Designing a minibinder against an Alistipes DUF4252 protein

The starting design is a 63-residue minibinder that lays a strand and a helix against its target, a DUF4252 domain-containing protein from Alistipes. All structures and binding effects described here are inferred by computation, not observed in experiments.

Target sequence: MKKLLSIALCLIAVGGFAQKGKTKMAADFYGVDYSCVSVIGANEQPAEFIKAFEAINRLFLSEPKKYDVAGFTGIDILSTNVEQANEALGGLAAEQFTPRSTKADIAAQLPGILARYDNGSGNKGLVLIATTLDKGNGIGYYTAVLFDPATQEVILQMDMAGKPGGFGLRNYWAGSVYNALKKQGKYLTR

Starting design: MKVVIEIKKEPKDEKELDRVMAAIYELVDKLPKGTKVRVEVPVKLPNGKDPIIMQLLMLIEKQ

The binder's third strand pairs with a target strand: Gln55, Leu57 and Leu59 make backbone hydrogen bonds to target Asp159, Gln157 and Ile155. At one end, binder loop residues Leu45 and Pro46 cover target Ile139; at the other, binder Glu61 forms a salt bridge with target Lys124. On the binder's first helix, Glu14 and Asp18 pair with target Lys186, while Leu17 and Met21 rest against target Tyr187.

Each step modifies the current lead, the best design so far, and its substitutions are kept only if the variant scores above that lead. Residues belong to the binder unless marked as the target's.

Step 1. Met54 to Ala, in the third strand, scores level with the current lead. Methionine only grazes target Asp159, Gln184 and Tyr187, and alanine has no lasting contact. The binder shifts, so that Leu57 pairs with target Asp159 and Leu59 with target Gln157. This alternative strand register brings no predicted advantage.

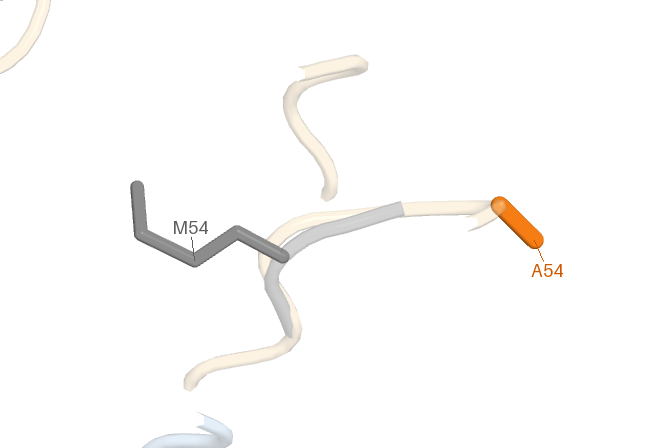
Met54 to Ala, with the old binder overlaid on the new pose, the old side chain gray and the new orange; target residues, blue in other close-ups, are too distant to appear. Dashes in these pictures mark polar contacts in a single prediction; the discussion ignores those that don't recur across predictions.

Step 2. Asp18 to Glu, Asn47 to Ser and Lys62 to Glu together score below the lead. The longer Glu18 keeps the salt bridge to target Lys186 but loses the hydrogen bond to target Tyr187. In the loops, Ser47 gives up a hydrogen bond to the backbone of target Asn137, and Glu62 loses a faint contact with target Thr23. Either missing hydrogen bond could contribute, but their effects cannot be separated.

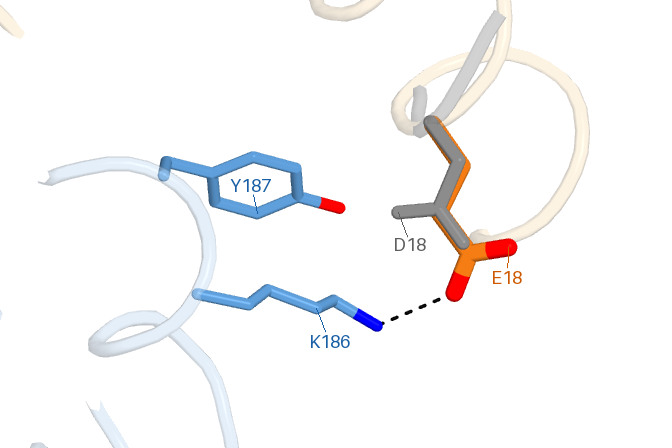
Asp18 to Glu, beside target Lys186 and Tyr187.

Step 3. Lys2 to Arg, in the first strand, scores above the lead and is carried forward. Both side chains are positive, and neither makes a persistent contact with the target. The pose shifts, but the contacts do not explain the gain.

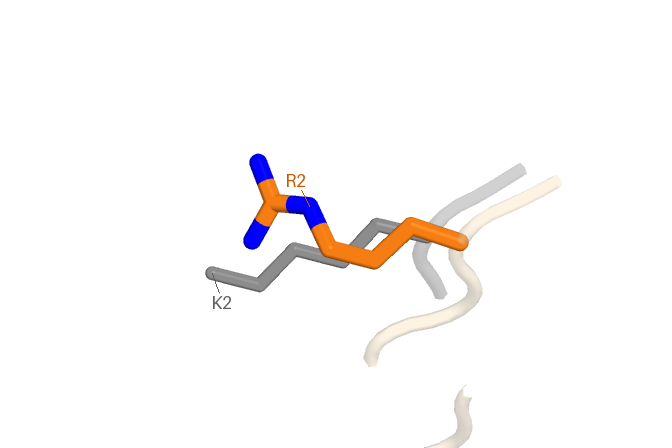
Lys2 to Arg, with no target residue near enough to show.

Step 4. Changing Leu45 to Lys leaves the design about even with the lead. Both loop residues lie against target Ile139, probably because the hydrocarbon stem of lysine can stand in for leucine. The binder moves and Tyr25 loses its packing against target Tyr187, at no evident net cost.

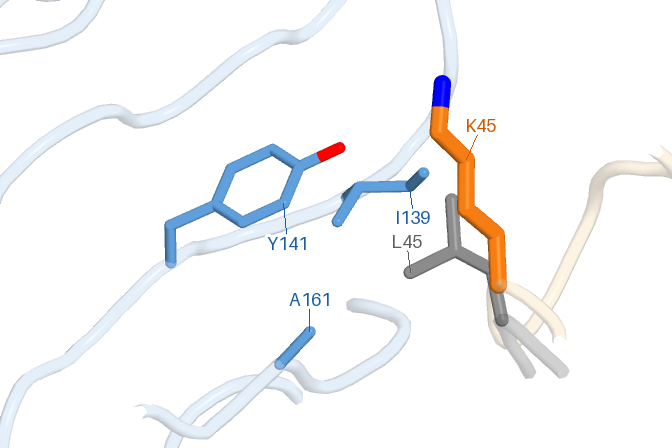
Leu45 to Lys, near target Ile139, Tyr141 and Ala161.

Step 5. With Leu56 to Tyr, the design scores below the lead. Leucine in this strand position sits against target Met158. Tyrosine keeps that contact, reaches target Leu156 and hydrogen bonds to the backbone of target Tyr187, but the pose changes and Tyr25 no longer packs against that residue. The larger ring may be hard to accommodate here, even though it adds contacts.

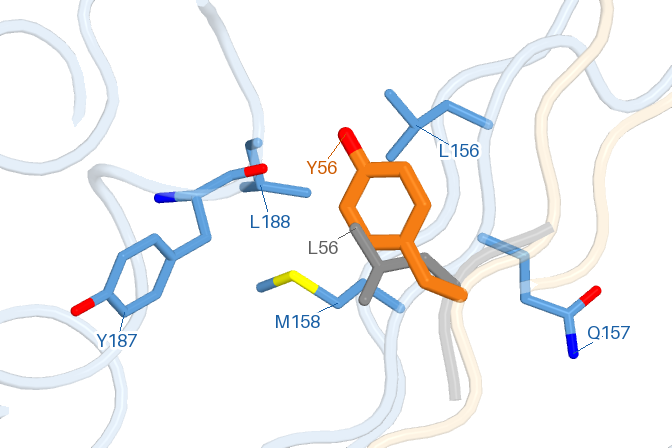
Leu56 to Tyr among target Leu156, Met158 and Tyr187, with the old binder overlaid on the new pose.

Step 6. Met21 to Lys, in the first helix, scores far below the lead. Methionine lies against target Tyr187, whereas the lysine variant cannot be placed on the target with any confidence. A likely reason is the cost of burying a charged group where a nonpolar side chain meets an aromatic ring.

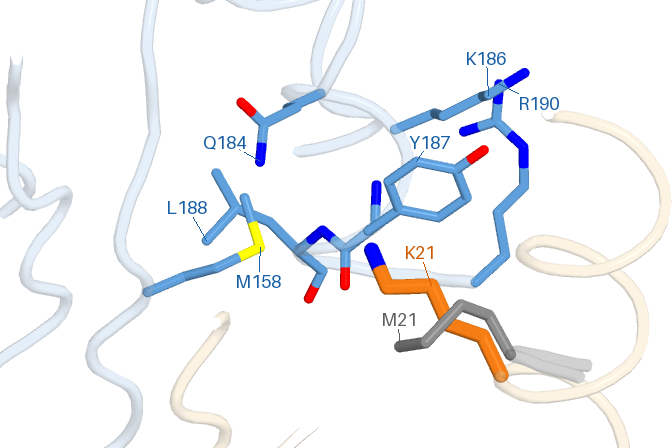
Met21 to Lys, with the variant overlaid on the earlier pose near target Met158, Lys186 and Tyr187.

Step 7. Combining Met21 to Leu, Leu56 to Thr and Glu61 to Gly puts the design far below the lead. Leu21 still meets target Tyr187, but the smaller Thr56 only brushes target Gln157 and Met158. Gly61, having no side chain, loses both the salt bridge to target Lys124 and the packing against target Ile155. The binder also shifts, costing Tyr25 contacts with target Tyr187, Leu188 and Thr189. No single substitution can be blamed.

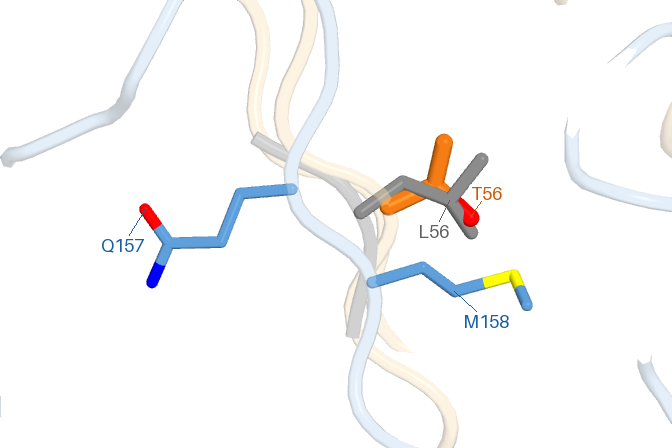
Leu56 to Thr beside target Gln157 and Met158, with the old binder overlaid on the new pose.

Step 8. Asp18 to Ile scores far below the lead. Isoleucine touches target Lys186 and Tyr187 but can form neither the salt bridge nor the hydrogen bond that aspartate makes with them. In the altered pose, Ile52 and Met54 gain contacts while Leu45 and Pro46 come away from target Ile139. Nonpolar contact appears to be a poor replacement for polar pairing at this helix position.

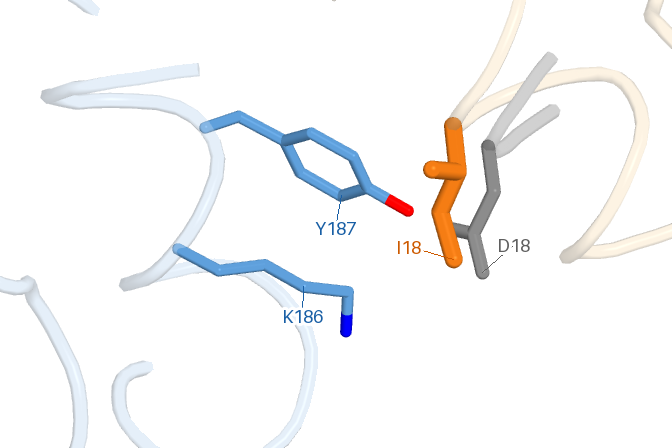
Asp18 to Ile, with target Lys186 and Tyr187.

Step 9. The variant with Glu14 to Asn, Asn47 to Val and Leu56 to Tyr scores below the lead. Neutral Asn14 loses the salt bridge to target Lys186, and Val47 trades the hydrogen bond to target Asn137 for packing against target Ile139. The strand slips, and Tyr56 now hydrogen bonds to target Gln184 and the backbone of target Ala161. Tyr56 was already unfavorable alone, so the cost of the other substitutions is uncertain.

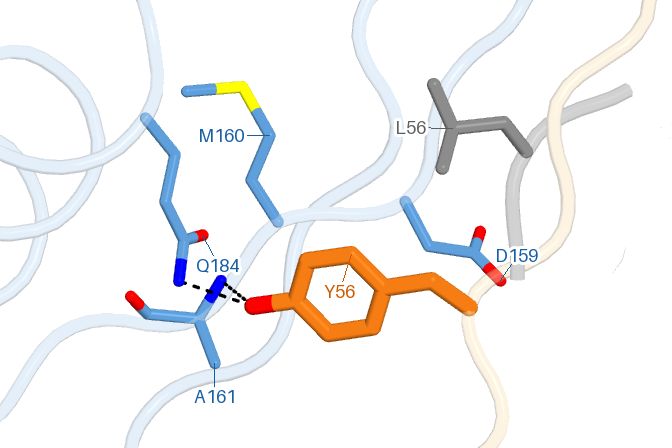
Leu56 to Tyr near target Asp159, Met160, Ala161 and Gln184, with the old binder overlaid on the new pose.

Step 10. Asp18 to Leu, Leu45 to Ile and Leu59 to Phe jointly score far below the lead. Leu18 keeps only packing contacts with target Lys186 and Tyr187. Ile45 moves from target Ile139 to target Ala161 and Gln184, and the backbone of Phe59 pairs with target Gln157 in place of target Ile155. The result agrees with step 8, although the changed strand register may also matter.

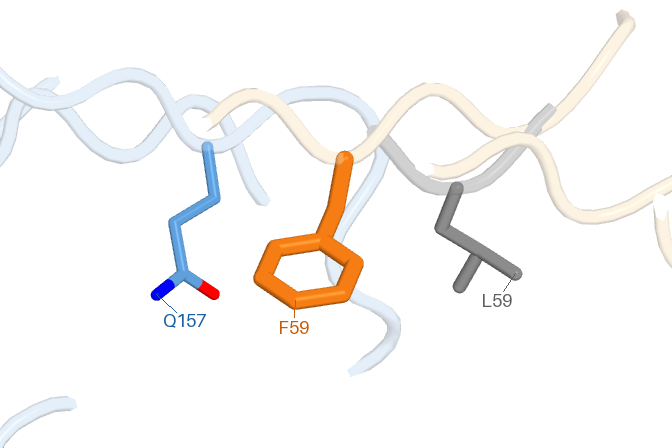
Leu59 to Phe beside target Gln157, with the old binder overlaid on the new pose.

Step 11. Tyr25 to His, in the first helix, scores above the lead and joins Arg2 in the new one. Histidine retains the packing against target Thr189 and Arg190 and the hydrogen bond to the backbone of target Tyr187, though it stops packing against that residue. As the pose adjusts, a hydrogen bond to the backbone of target Arg190 replaces one to target Leu188. The compact ring, with its polar nitrogens, may better match the exposed backbone at the end of the target's helix.

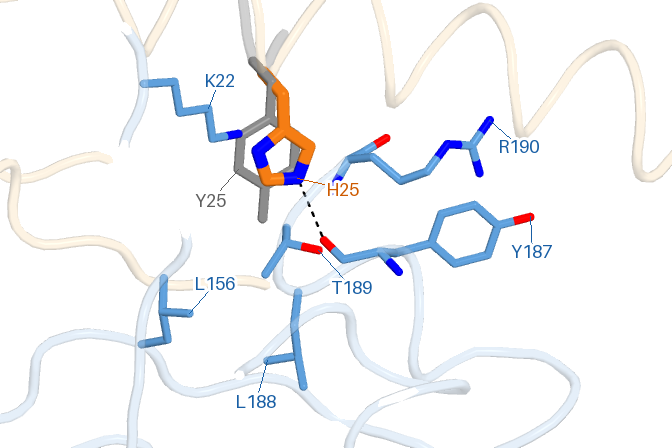
Tyr25 to His, surrounded by target Tyr187, Leu188, Thr189 and Arg190.

Step 12. Val4 to Thr scores on a par with the lead. The substitution adds a hydroxyl to the first strand while preserving a branched shape, and neither residue holds a contact with the target.

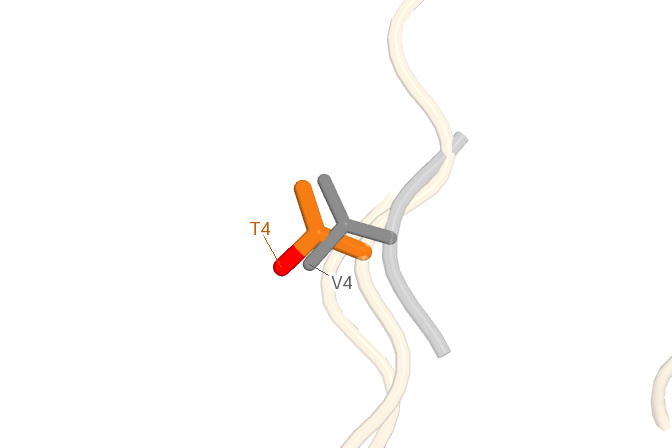
Val4 to Thr, with no target residue close enough to draw.

Step 13. Changing Met21 to Asp drops the design far below the lead. Where methionine rested on target Tyr187, there is now a short, charged side chain, and no reliable pose emerges. Both charges have now had this effect, which suggests that the position needs nonpolar character.

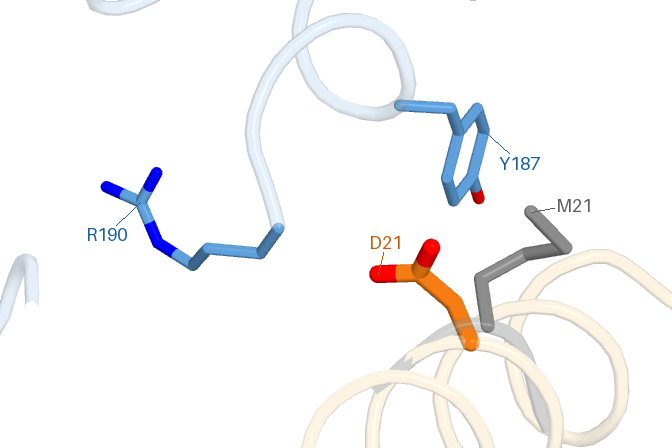
Met21 to Asp, with target Tyr187 and Arg190.

Step 14. Gln55 to Arg scores about the same as the lead. Both residues pair with target Asp159 through the backbone. That bond does not use the side chain, which may explain the tolerance.

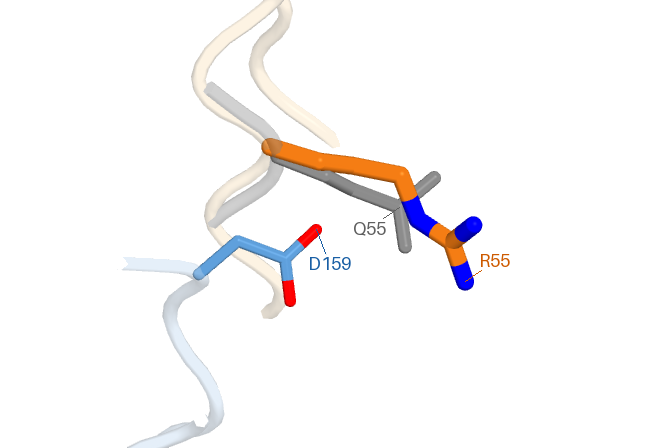
Gln55 to Arg, opposite target Asp159.

Step 15. Together, Leu17 to Ala, Pro46 to Ala and Lys62 to Ile score far below the lead. Ala17 scarcely reaches target Tyr187, which leucine covered. Proline fitted against target Ile139, Ala161, Gly162 and Lys163, whereas Ala46 merely skims the last of these. Ile62 loses a light touch on target Thr23, and in the shifted pose Glu61 parts from target Lys124. Reduced packing is a plausible cause, though no substitution is isolated.

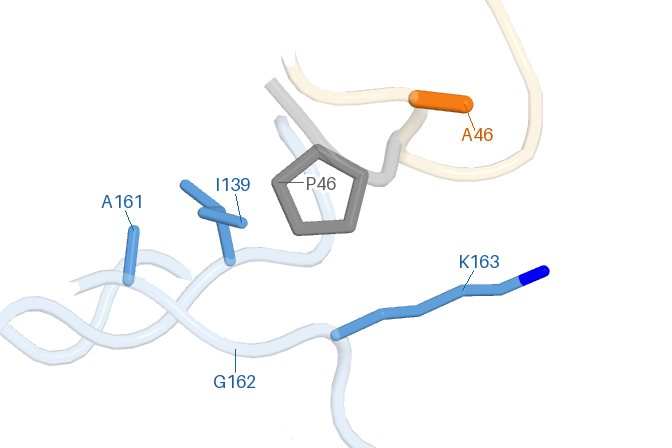
Pro46 to Ala, by target Ile139, Ala161, Gly162 and Lys163.

Step 16. Val4 to Thr, Leu45 to Ala and Gln55 to Arg together score above the lead, and all are kept. Thr4 remains off the interface, and Ala45 gives up leucine's contacts with target Ile139 and Tyr141. Arg55 now adds a salt bridge to its backbone bond with target Asp159. Thr4 and Arg55 each made little difference alone, and Ala45 is untested alone, so the gain may come from the smaller loop residue or from the combination.

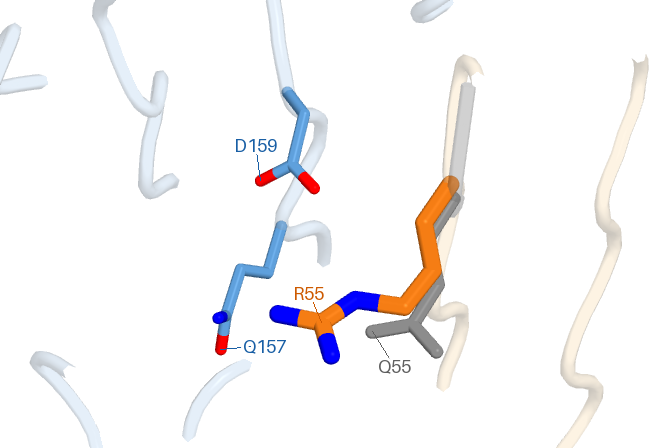
Gln55 to Arg, with target Gln157 and Asp159.

Step 17. His25 to Leu scores below the lead. Leucine still leans on target Arg190, but loses the contact with target Thr189, and its side chain cannot hydrogen bond to the backbone of target Tyr187 or Arg190. This supports the idea that polar contacts matter at this position.

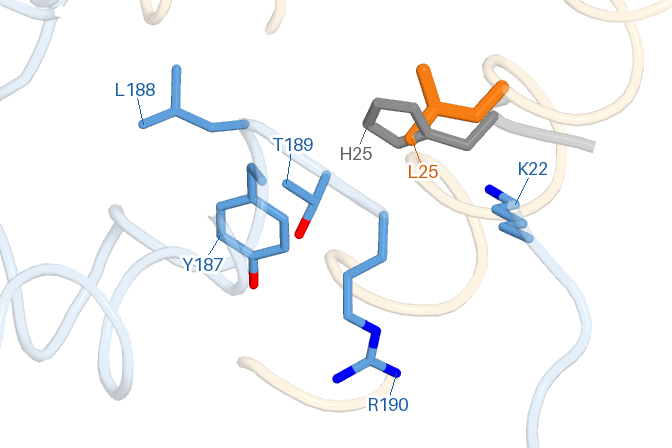
His25 to Leu, near target Tyr187, Thr189 and Arg190.

Step 18. With Ile52 to Asp, in the third strand, the design scores below the lead. Isoleucine has only marginal contact with target Tyr141 and Ala161, and aspartate has none that persists. The strand slips, pairing Leu57 with target Asp159; Met54 leaves target Met158 and Tyr187, and Pro46 leaves target Lys163. Isoleucine favors strand structure more than aspartate does, so it may help by holding its neighbors in place.

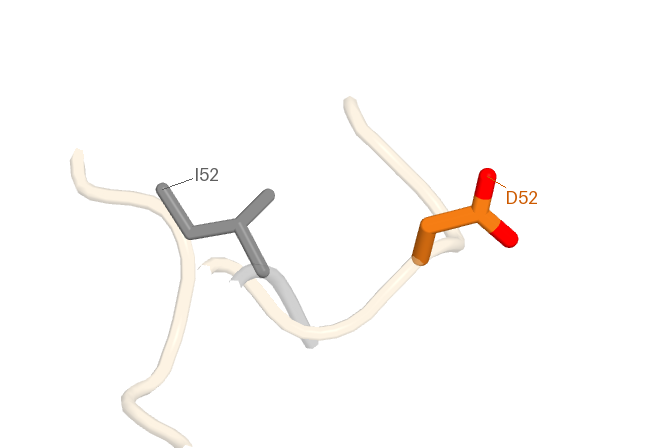
Ile52 to Asp, with the old binder overlaid on the new pose and no target residue near enough to show.

The best design is the lead from step 16, which scores far above the start and has a confidently predicted interface. It carries Lys2 to Arg, Val4 to Thr, Tyr25 to His, Leu45 to Ala and Gln55 to Arg.

Final design: MRVTIEIKKEPKDEKELDRVMAAIHELVDKLPKGTKVRVEVPVKAPNGKDPIIMRLLMLIEKQ

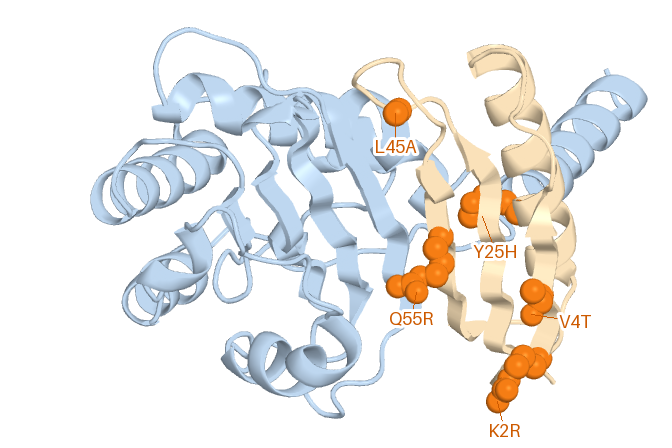
The final complex, with the target pale blue, the binder pale orange and the side chains that differ from the start as orange spheres.

The predictions favor a binder whose strand pairs through positions 55, 57 and 59 with target Asp159, Gln157 and Ile155. Nonpolar Met54, Leu56 and Met58 cover the patch around target Met158 and Leu156. In the best design, Arg55 and Glu61 supply opposite charges to target Asp159 and Lys124, Pro46 fits beside target Ile139, and Asn47 hydrogen bonds to target Asn137. Position 45 need not be large.

On the helix, the predictions favor nonpolar side chains at 17 and 21 against target Tyr187, and acidic ones at 14 and 18 facing target Lys186. Aspartate suits position 18, where it also hydrogen bonds to target Tyr187, and histidine is preferred to tyrosine or leucine at 25. The changes to avoid, by these predictions, are a charge at 21, a nonpolar residue at 18, tyrosine at 56 and aspartate at 52.